Biochemist: The target is a type II toxin-antitoxin system RelE/ParE family toxin from Myxococcota.

Its sequence is: MKRARIRLTVDAARQARDAAAWWIENRPAAPSLFREELAALLNLLRTAPEVGAPHAHRRIKGVRRAPLPTSRYLVYYMYDPSAGEVLVLAVWSALRGRPPRLSLK

The starting nanobody, numbered sequentially along its chain, is: QLQLVESGGGLVQAGGSLRLSCTASGSAFIMGWFRQGPGKEREFVASIFVRGGTTYYVDSVKGRFTISRDNAKNTLYLQMNSLKSEDTAVYYCAAVSESNSSDWGHWGKGTRVTVSS

Modelled complex:
């Protein structure tokens, strides 16, 4: 079975670390929940990278979006089938009133 | 040591329906179905996050297949309606365990579905 590689942009990696730290500090009843949900979603994207919903973006074509199950975060990503790579562009709280700015770096 | 046992495969006419079951012996973050048709690589069909119940489907089955779970029985289901000959495959239950959430590490032996025209 073919699996895609996962890569995070600098911004997405920082957002994921910040979200994980926030969850540990602010949700002590379930401190690892965000990290576990993110890992599980990325595992799904390795085997089924096209399951996320298409998301229109002014500059970047091919963006998809997938929610984490309960932690109220959204993963923005794109998939390059020729390279076999999923590039995670943002890890963003669904509770913010606006979408993330997206960068390929 | 998460064990997965599928059942419910069989022969069905095109346009018909079939329900697959998979009983799990332990906890999972994600459960899902994959299939392998004749001469093809194994492909993703559907998944459900055990916590929260979020589902995902490959495009070719959307609107026809429904994945669901009975939490009390720790049993995963795949309701397959409007079956087509291209749905002919061995269907595998798979899981991402709580102990290793970065890999589909647990697989059933598969159950065969044949759709005749």
């Amino acid at each position: 079975m073919k699996r895609a590689r996962i890569r995070l942009t600098v911004d997405a990696a920082r957002q994921a670390r910040d979200a994980a730290a926030w969850w540990i500090e602010n949700r002590p009843a379930a401190p690892s929940l965000f990290r576990e949900e993110l890992a599980a979603l990325l595992n799904l994207l390795r085997t089924a990278p096209e399951v996320g919903a298409p998301h229109a973006h002014r500059r970047i074509k091919g963006v998809r979006r997938a929610p984490l199950p309960t932690s109220r975060y959204l993963v923005y990503y794109m998939y390059d089938p020729s390279a076999g790579e999923v590039l995670v562009l943002a890890v963003w709280s669904a509770l913010r009133g606006r979408p993330p700015r997206l960068s390929l770096k | 040591q998460l064990q997965l046992v599928e059942s419910g495969g069989g022969l069905v006419q095109a346009g018909g329906s079939l329900r697959l079951s998979c009983t799990a012996s332990g906890s999972a973050f994600i459960m899902g179905w994959f299939r392998q048709g004749p001469g093809k690589e194994r492909e993703f069909v559907a998944s459900i996050f055990v916590r929260g119940g979020t589902t995902y489907y490959v495009d070719s089955v959307k609107g026809r297949f429904t994945i669901s779970r009975d939490n009390a029985k720790n049993t995963l289901y795949l309701q397959m309606n409007s079956l087509k000959s291209e749905d002919t495959a061995v269907y595998y239950c798979a899981a991402v365990s709580e102990s290793n959430s970065s890999d589909w590490g647990h697989w059933g032996k598969g159950t065969r579905v044949t759709v005749s025209s």

Structural biologist: The structures and effects on binding are all computed, so treat them as plausible estimates rather than measurements.

Biochemist: Consider S101→G in the nanobody. Does it raise, lower, or preserve binding to the target?

Structural biologist: It lowers predicted binding sharply. S101 only grazes the target's E36, A39, A40 and N43, yet with glycine the nanobody has no reliable placement. Such light contacts hardly explain the loss, though glycine may make the loop too flexible. The starting design remains our baseline.

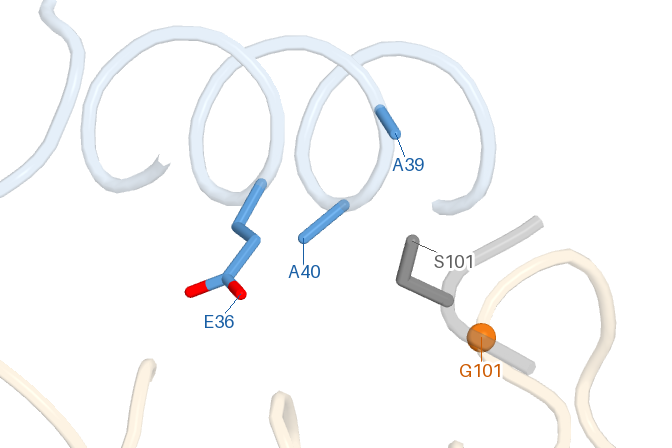
S101→G, with the old side chain in gray, the new residue in orange and target residues E36, A39 and A40 in blue. In every panel, a dashed line is a polar contact in that particular model; the description keeps to bonds found in a majority of the models.

Biochemist: Does R51→P reduce binding?

Structural biologist: No, it is predicted to increase it. Arginine rests against the target's L33, whereas proline brushes its P69 and T70. Two binder rings also gain packing, F29 on target A40 and F49 on target L44. A compact, rigid residue may help them settle onto this nonpolar surface. This mutant becomes the baseline.

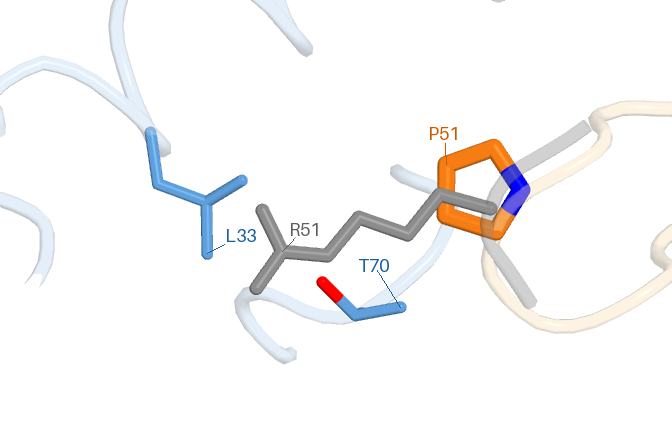
R51→P, shown with target residues L33 and T70.

Biochemist: Would the P51→V mutant bind more weakly than that baseline, or more strongly?

Structural biologist: More weakly, by prediction. Valine skims the target's P69 and T70 just as proline does, but binder F49 loses its packing on target L44. That suggests proline contributes by shaping the backbone, which a small hydrophobic side chain alone cannot do. P51 stays.

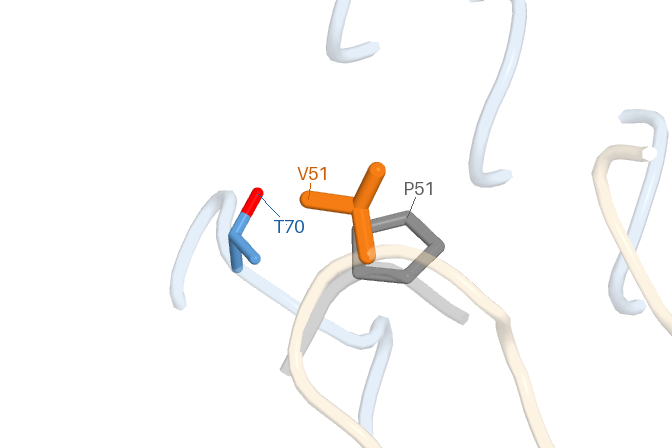
P51→V, shown with target residue T70.

Biochemist: Consider I30→P together with D103→Q. Do they raise, lower, or preserve binding?

Structural biologist: They lower the computed binding. I30 gives up its packing on target A40, and neutral glutamine cannot replace D103's salt bridge to target R3. The binder's F29 and F49 also lose target A40 and L41, respectively. New contacts from binder T54 to target P69 and binder D59 to target R64 do not compensate. Either substitution could be responsible, and neither is kept.

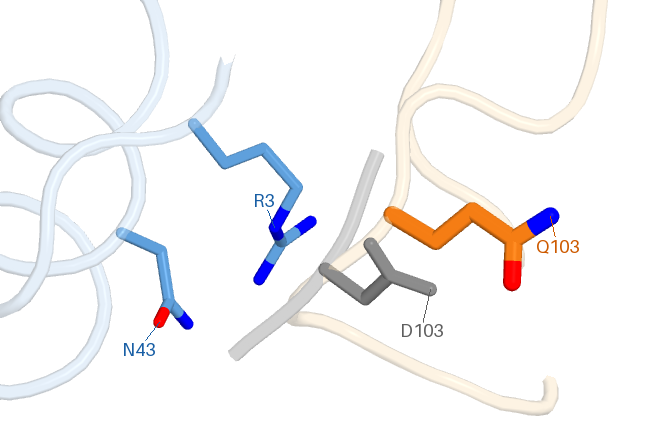
D103→Q, shown with target residues R3 and N43.

Biochemist: Does W104→E reduce binding?

Structural biologist: Yes, predicted binding falls steeply. Tryptophan both lies against the target's T47 and hydrogen-bonds to it. Glutamate has neither the broad ring nor its hydrogen-bond donor, which may be why no convincing complex emerges. W104 stays.

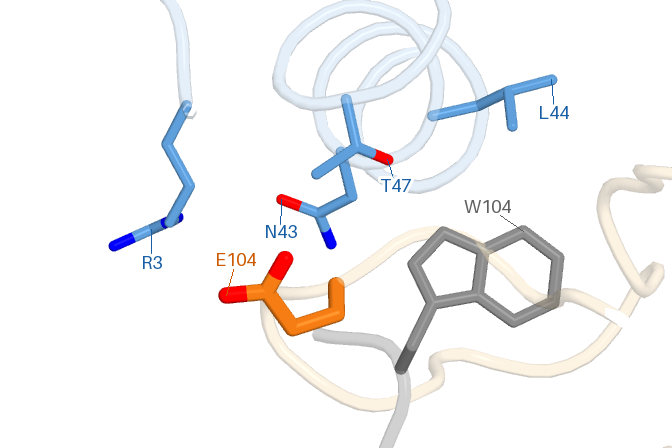
W104→E, shown with target residues R3, N43, L44 and T47.

Biochemist: Would the Y56→T mutant bind more weakly than the baseline, or more strongly?

Structural biologist: Much more weakly, the prediction says. Tyrosine covers the target's L44, V51 and A66 and hydrogen-bonds to the backbone of its P67. Threonine is probably too short to span that hydrophobic patch, and the nanobody's position becomes uncertain. The baseline is unchanged.

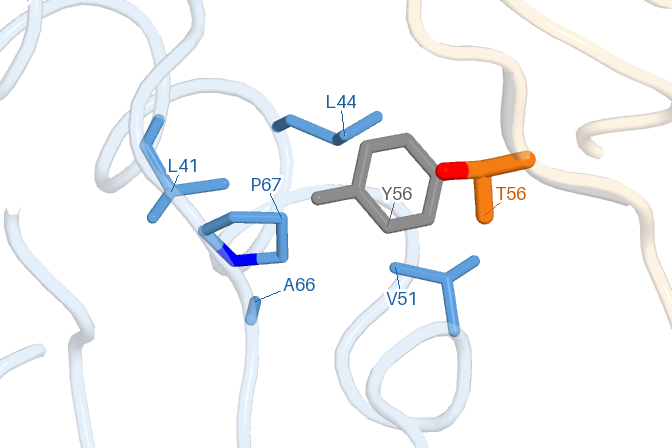
Y56→T, laid onto the baseline's pose, with target residues L41, L44, V51, A66 and P67.

Biochemist: Consider W104→F. Does binding rise, fall, or hold?

Structural biologist: It is expected to fall a long way. The packing and hydrogen bond with target T47 disappear, and phenylalanine merely grazes target L44. Binder F49 loses that same leucine, although binder T54 picks up target P69. Aromatic character alone seems insufficient: tryptophan's size, its ring NH, or both probably matter. It is retained.

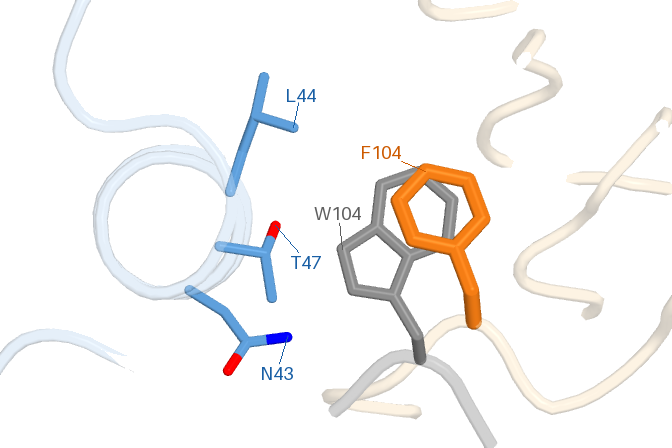
W104→F, shown with target residues N43, L44 and T47.

Biochemist: Does combining P51→E with T54→S reduce binding?

Structural biologist: Yes, the modelled loss is large, with no dependable binding arrangement. In the baseline, P51 lightly touches target P69 and T70, and T54 target P67 and P69. Those contacts explain little. Losing proline's rigidity could contribute, but the two effects cannot be separated. Both substitutions are dropped.

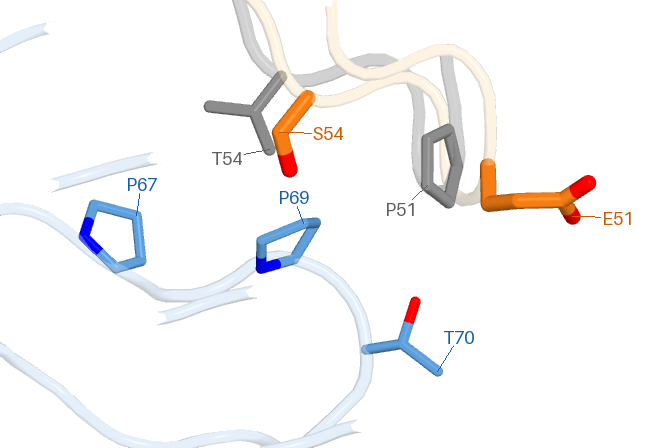
P51→E and T54→S, shown with target residues P67, P69 and T70.

Biochemist: Would the Y56→L mutant be a weaker binder than the baseline, or a stronger one?

Structural biologist: Far weaker, as computed. Leucine is hydrophobic, like the target's L44, V51 and A66, but lacks tyrosine's reach, its flat ring and a hydroxyl to offer the backbone of target P67. The complex is again poorly defined, so being nonpolar is apparently not enough. Y56 stays.

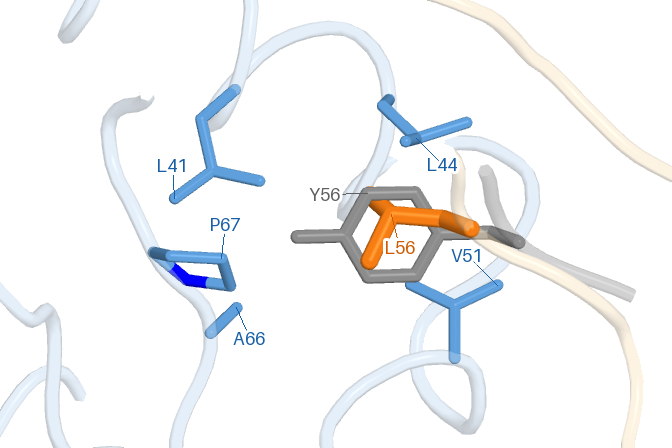
Y56→L, shown with target residues L41, L44, V51, A66 and P67.

Biochemist: Consider S101→P. Does it raise, lower, or preserve binding?

Structural biologist: It raises predicted binding. Where serine only skims the target helix, proline nestles against its A39 and A40 and makes a backbone hydrogen bond to its N43. Small alanines leave room for a nonpolar ring, and the contrast with glycine suggests that a stiffer loop helps too. P101 joins P51 in the baseline.

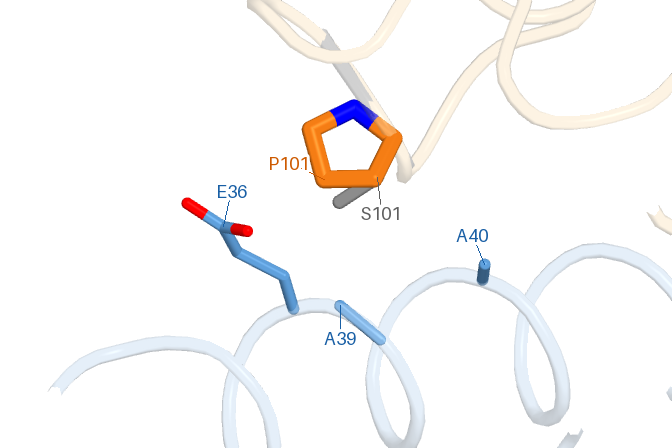
S101→P, shown with target residues E36, A39 and A40.

Biochemist: Does S47→N reduce binding?

Structural biologist: Yes, it is predicted to reduce it greatly. Serine scarcely reaches target L44, while asparagine presses against it, and binder Y56 gains target L41. The added contacts do not explain the drop, though burying a polar amide against leucine may be costly. S47 stays.

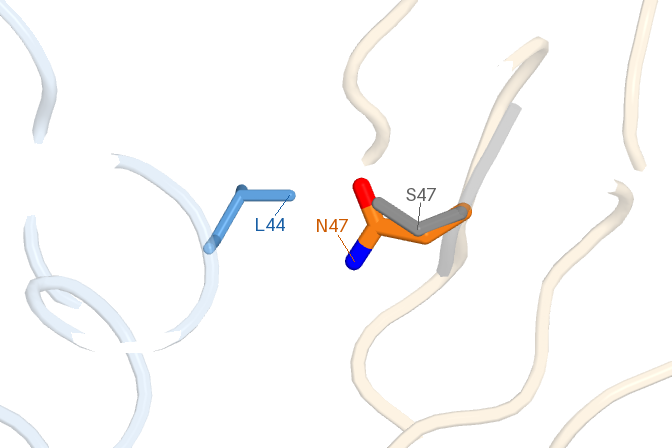
S47→N, shown with target residue L44.

Biochemist: Would a mutant with P101→D and S102→F bind more weakly or more strongly?

Structural biologist: More weakly is the expectation. Aspartate makes no lasting contact. Phenylalanine takes over the packing on target A39 and A40 and the backbone hydrogen bond to target N43, and also reaches target E36, but S102's backbone bond to target R3 is gone. Binder E98 now lies near target E36, where like charges may repel. Neither substitution can be blamed alone, and the baseline stands.

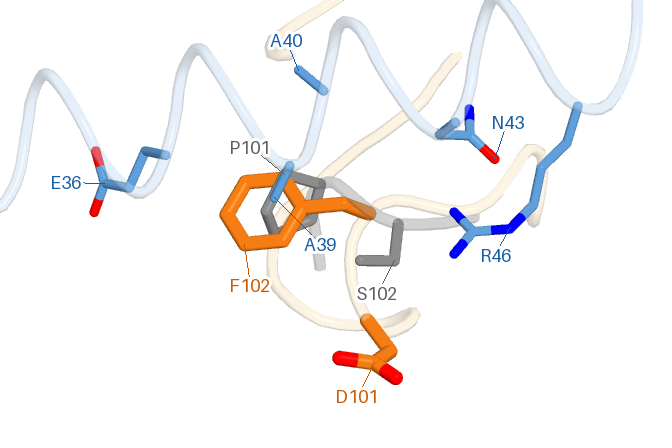
P101→D and S102→F, shown with target residues E36, A39, A40, N43 and R46.

Biochemist: Consider I30→T with E98→Y. Does binding rise, fall, or hold?

Structural biologist: Computed binding rises. Threonine only brushes target A40, where isoleucine packs, and tyrosine grazes target E36, whereas glutamate has no consistent partner. Binder F29 gains target P69, but binder F44 loses target V51, and the hydrogen bonds from binder Y56 and P101 to target P67 and N43 vanish. The contacts leave the gain unexplained. Removing a negative charge near target E36 might help, but neither substitution is tested alone. Both enter the baseline.

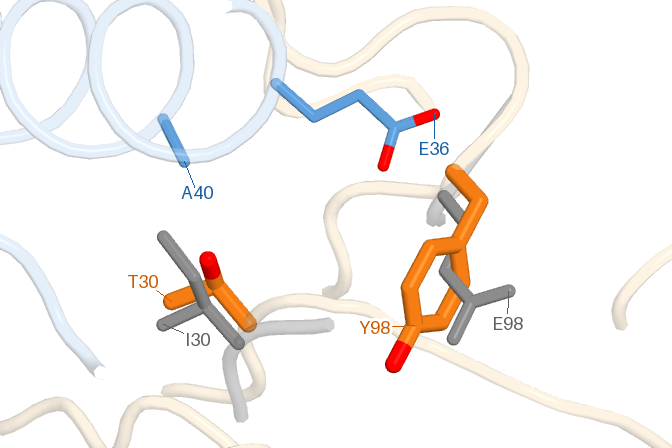
I30→T and E98→Y, shown with target residues E36 and A40.

Biochemist: Does pairing F49→T with Y56→N reduce binding?

Structural biologist: Yes, severely, according to the prediction. F49 covers the target's A40, L41, L44 and P69, and Y56 its L44 and V51. Two small polar replacements presumably strip away much of the hydrophobic interface, and no trustworthy pose remains. Their separate shares are unknown, and both rings stay.

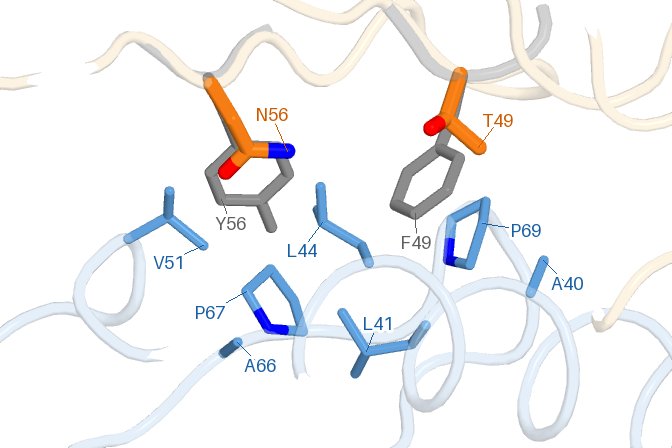
F49→T and Y56→N, laid onto the baseline's pose, with target residues including A40, L41, L44, V51 and P69.

Biochemist: Would a mutant with T30→S and S102→D bind more weakly or more strongly?

Structural biologist: Much more weakly, as modelled. Position 30 loses its faint touch on target A40, while aspartate, like S102, only skirts target R3, A39, N43 and R46, forming no salt bridge. Binder F29 loses target P69, and binder F34 and F44 lose target T47. That may outweigh binder T54 gaining target P69 and binder Y56 regaining its hydrogen bond to target P67. Which substitution drives this is unclear, and neither is kept.

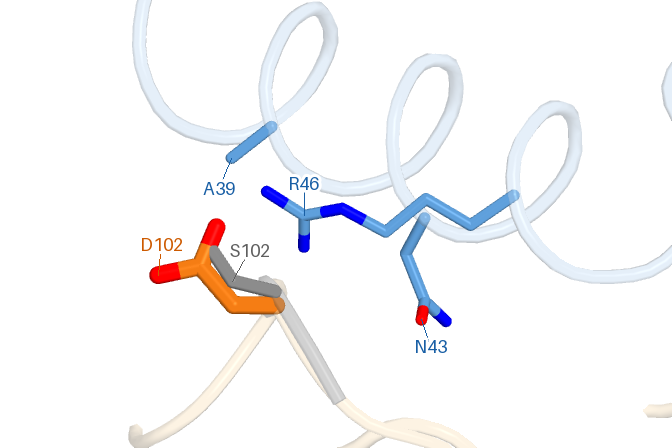
S102→D, shown with target residues A39, N43 and R46.

Biochemist: Consider Y56→W. Does it raise, lower, or preserve binding?

Structural biologist: It lowers expected binding. The larger ring keeps target L44 but trades target V51 for A40 and L41. Binder F49 gains target L33, E36 and E37, while binder F29 loses target E37 and P69, and binder F34 loses target T47. The extra bulk seems to rearrange an interface that fits tyrosine better, so Y56 stays.

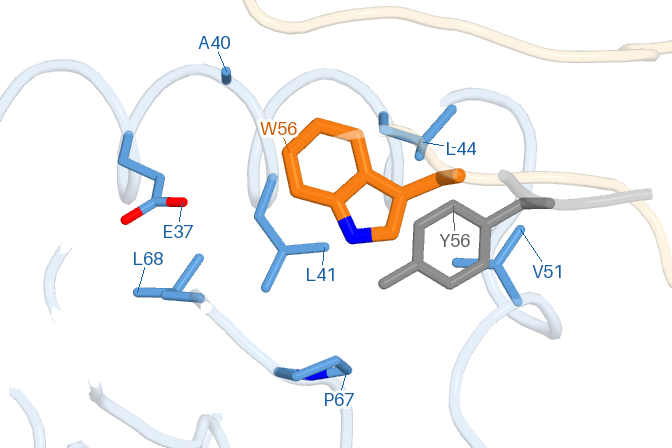
Y56→W, shown with target residues including E37, A40, L41, L44 and V51.

Biochemist: Which design comes out best overall?

Structural biologist: The one carrying I30→T, R51→P, E98→Y and S101→P. It is predicted to bind far better than the start, with a confidently modelled interface.

Its sequence is: QLQLVESGGGLVQAGGSLRLSCTASGSAFTMGWFRQGPGKEREFVASIFVPGGTTYYVDSVKGRFTISRDNAKNTLYLQMNSLKSEDTAVYYCAAVSYSNPSDWGHWGKGTRVTVSS

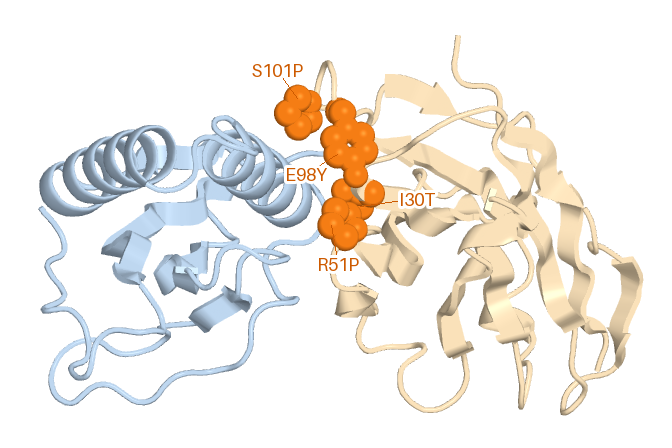
The whole final complex, with the target in pale blue, the binder in pale orange and side chains that differ from the start as orange spheres.

Biochemist: What does this target want from a binder?

Structural biologist: The predictions favor aromatic coverage of its helix and neighboring loops. Binder F29 covers target E36, E37, A40 and P69, while binder F44, F49 and Y56 surround target L44. Tyrosine suits position 56 better than the smaller or larger replacements tried. Binder W104 supplies packing and a hydrogen bond at target T47, binder F34 and W107 meet target M1, and the acidic binder D103 pairs with target R3.

They also favor proline at binder positions 51 and 101, probably for loop shape, a small serine at 47, and T30 with Y98 as a pair. They argue against shrinking the rings at 56 and 104, putting glycine at 101 or an amide against target L44, and, more tentatively, bringing negative charge near target E36.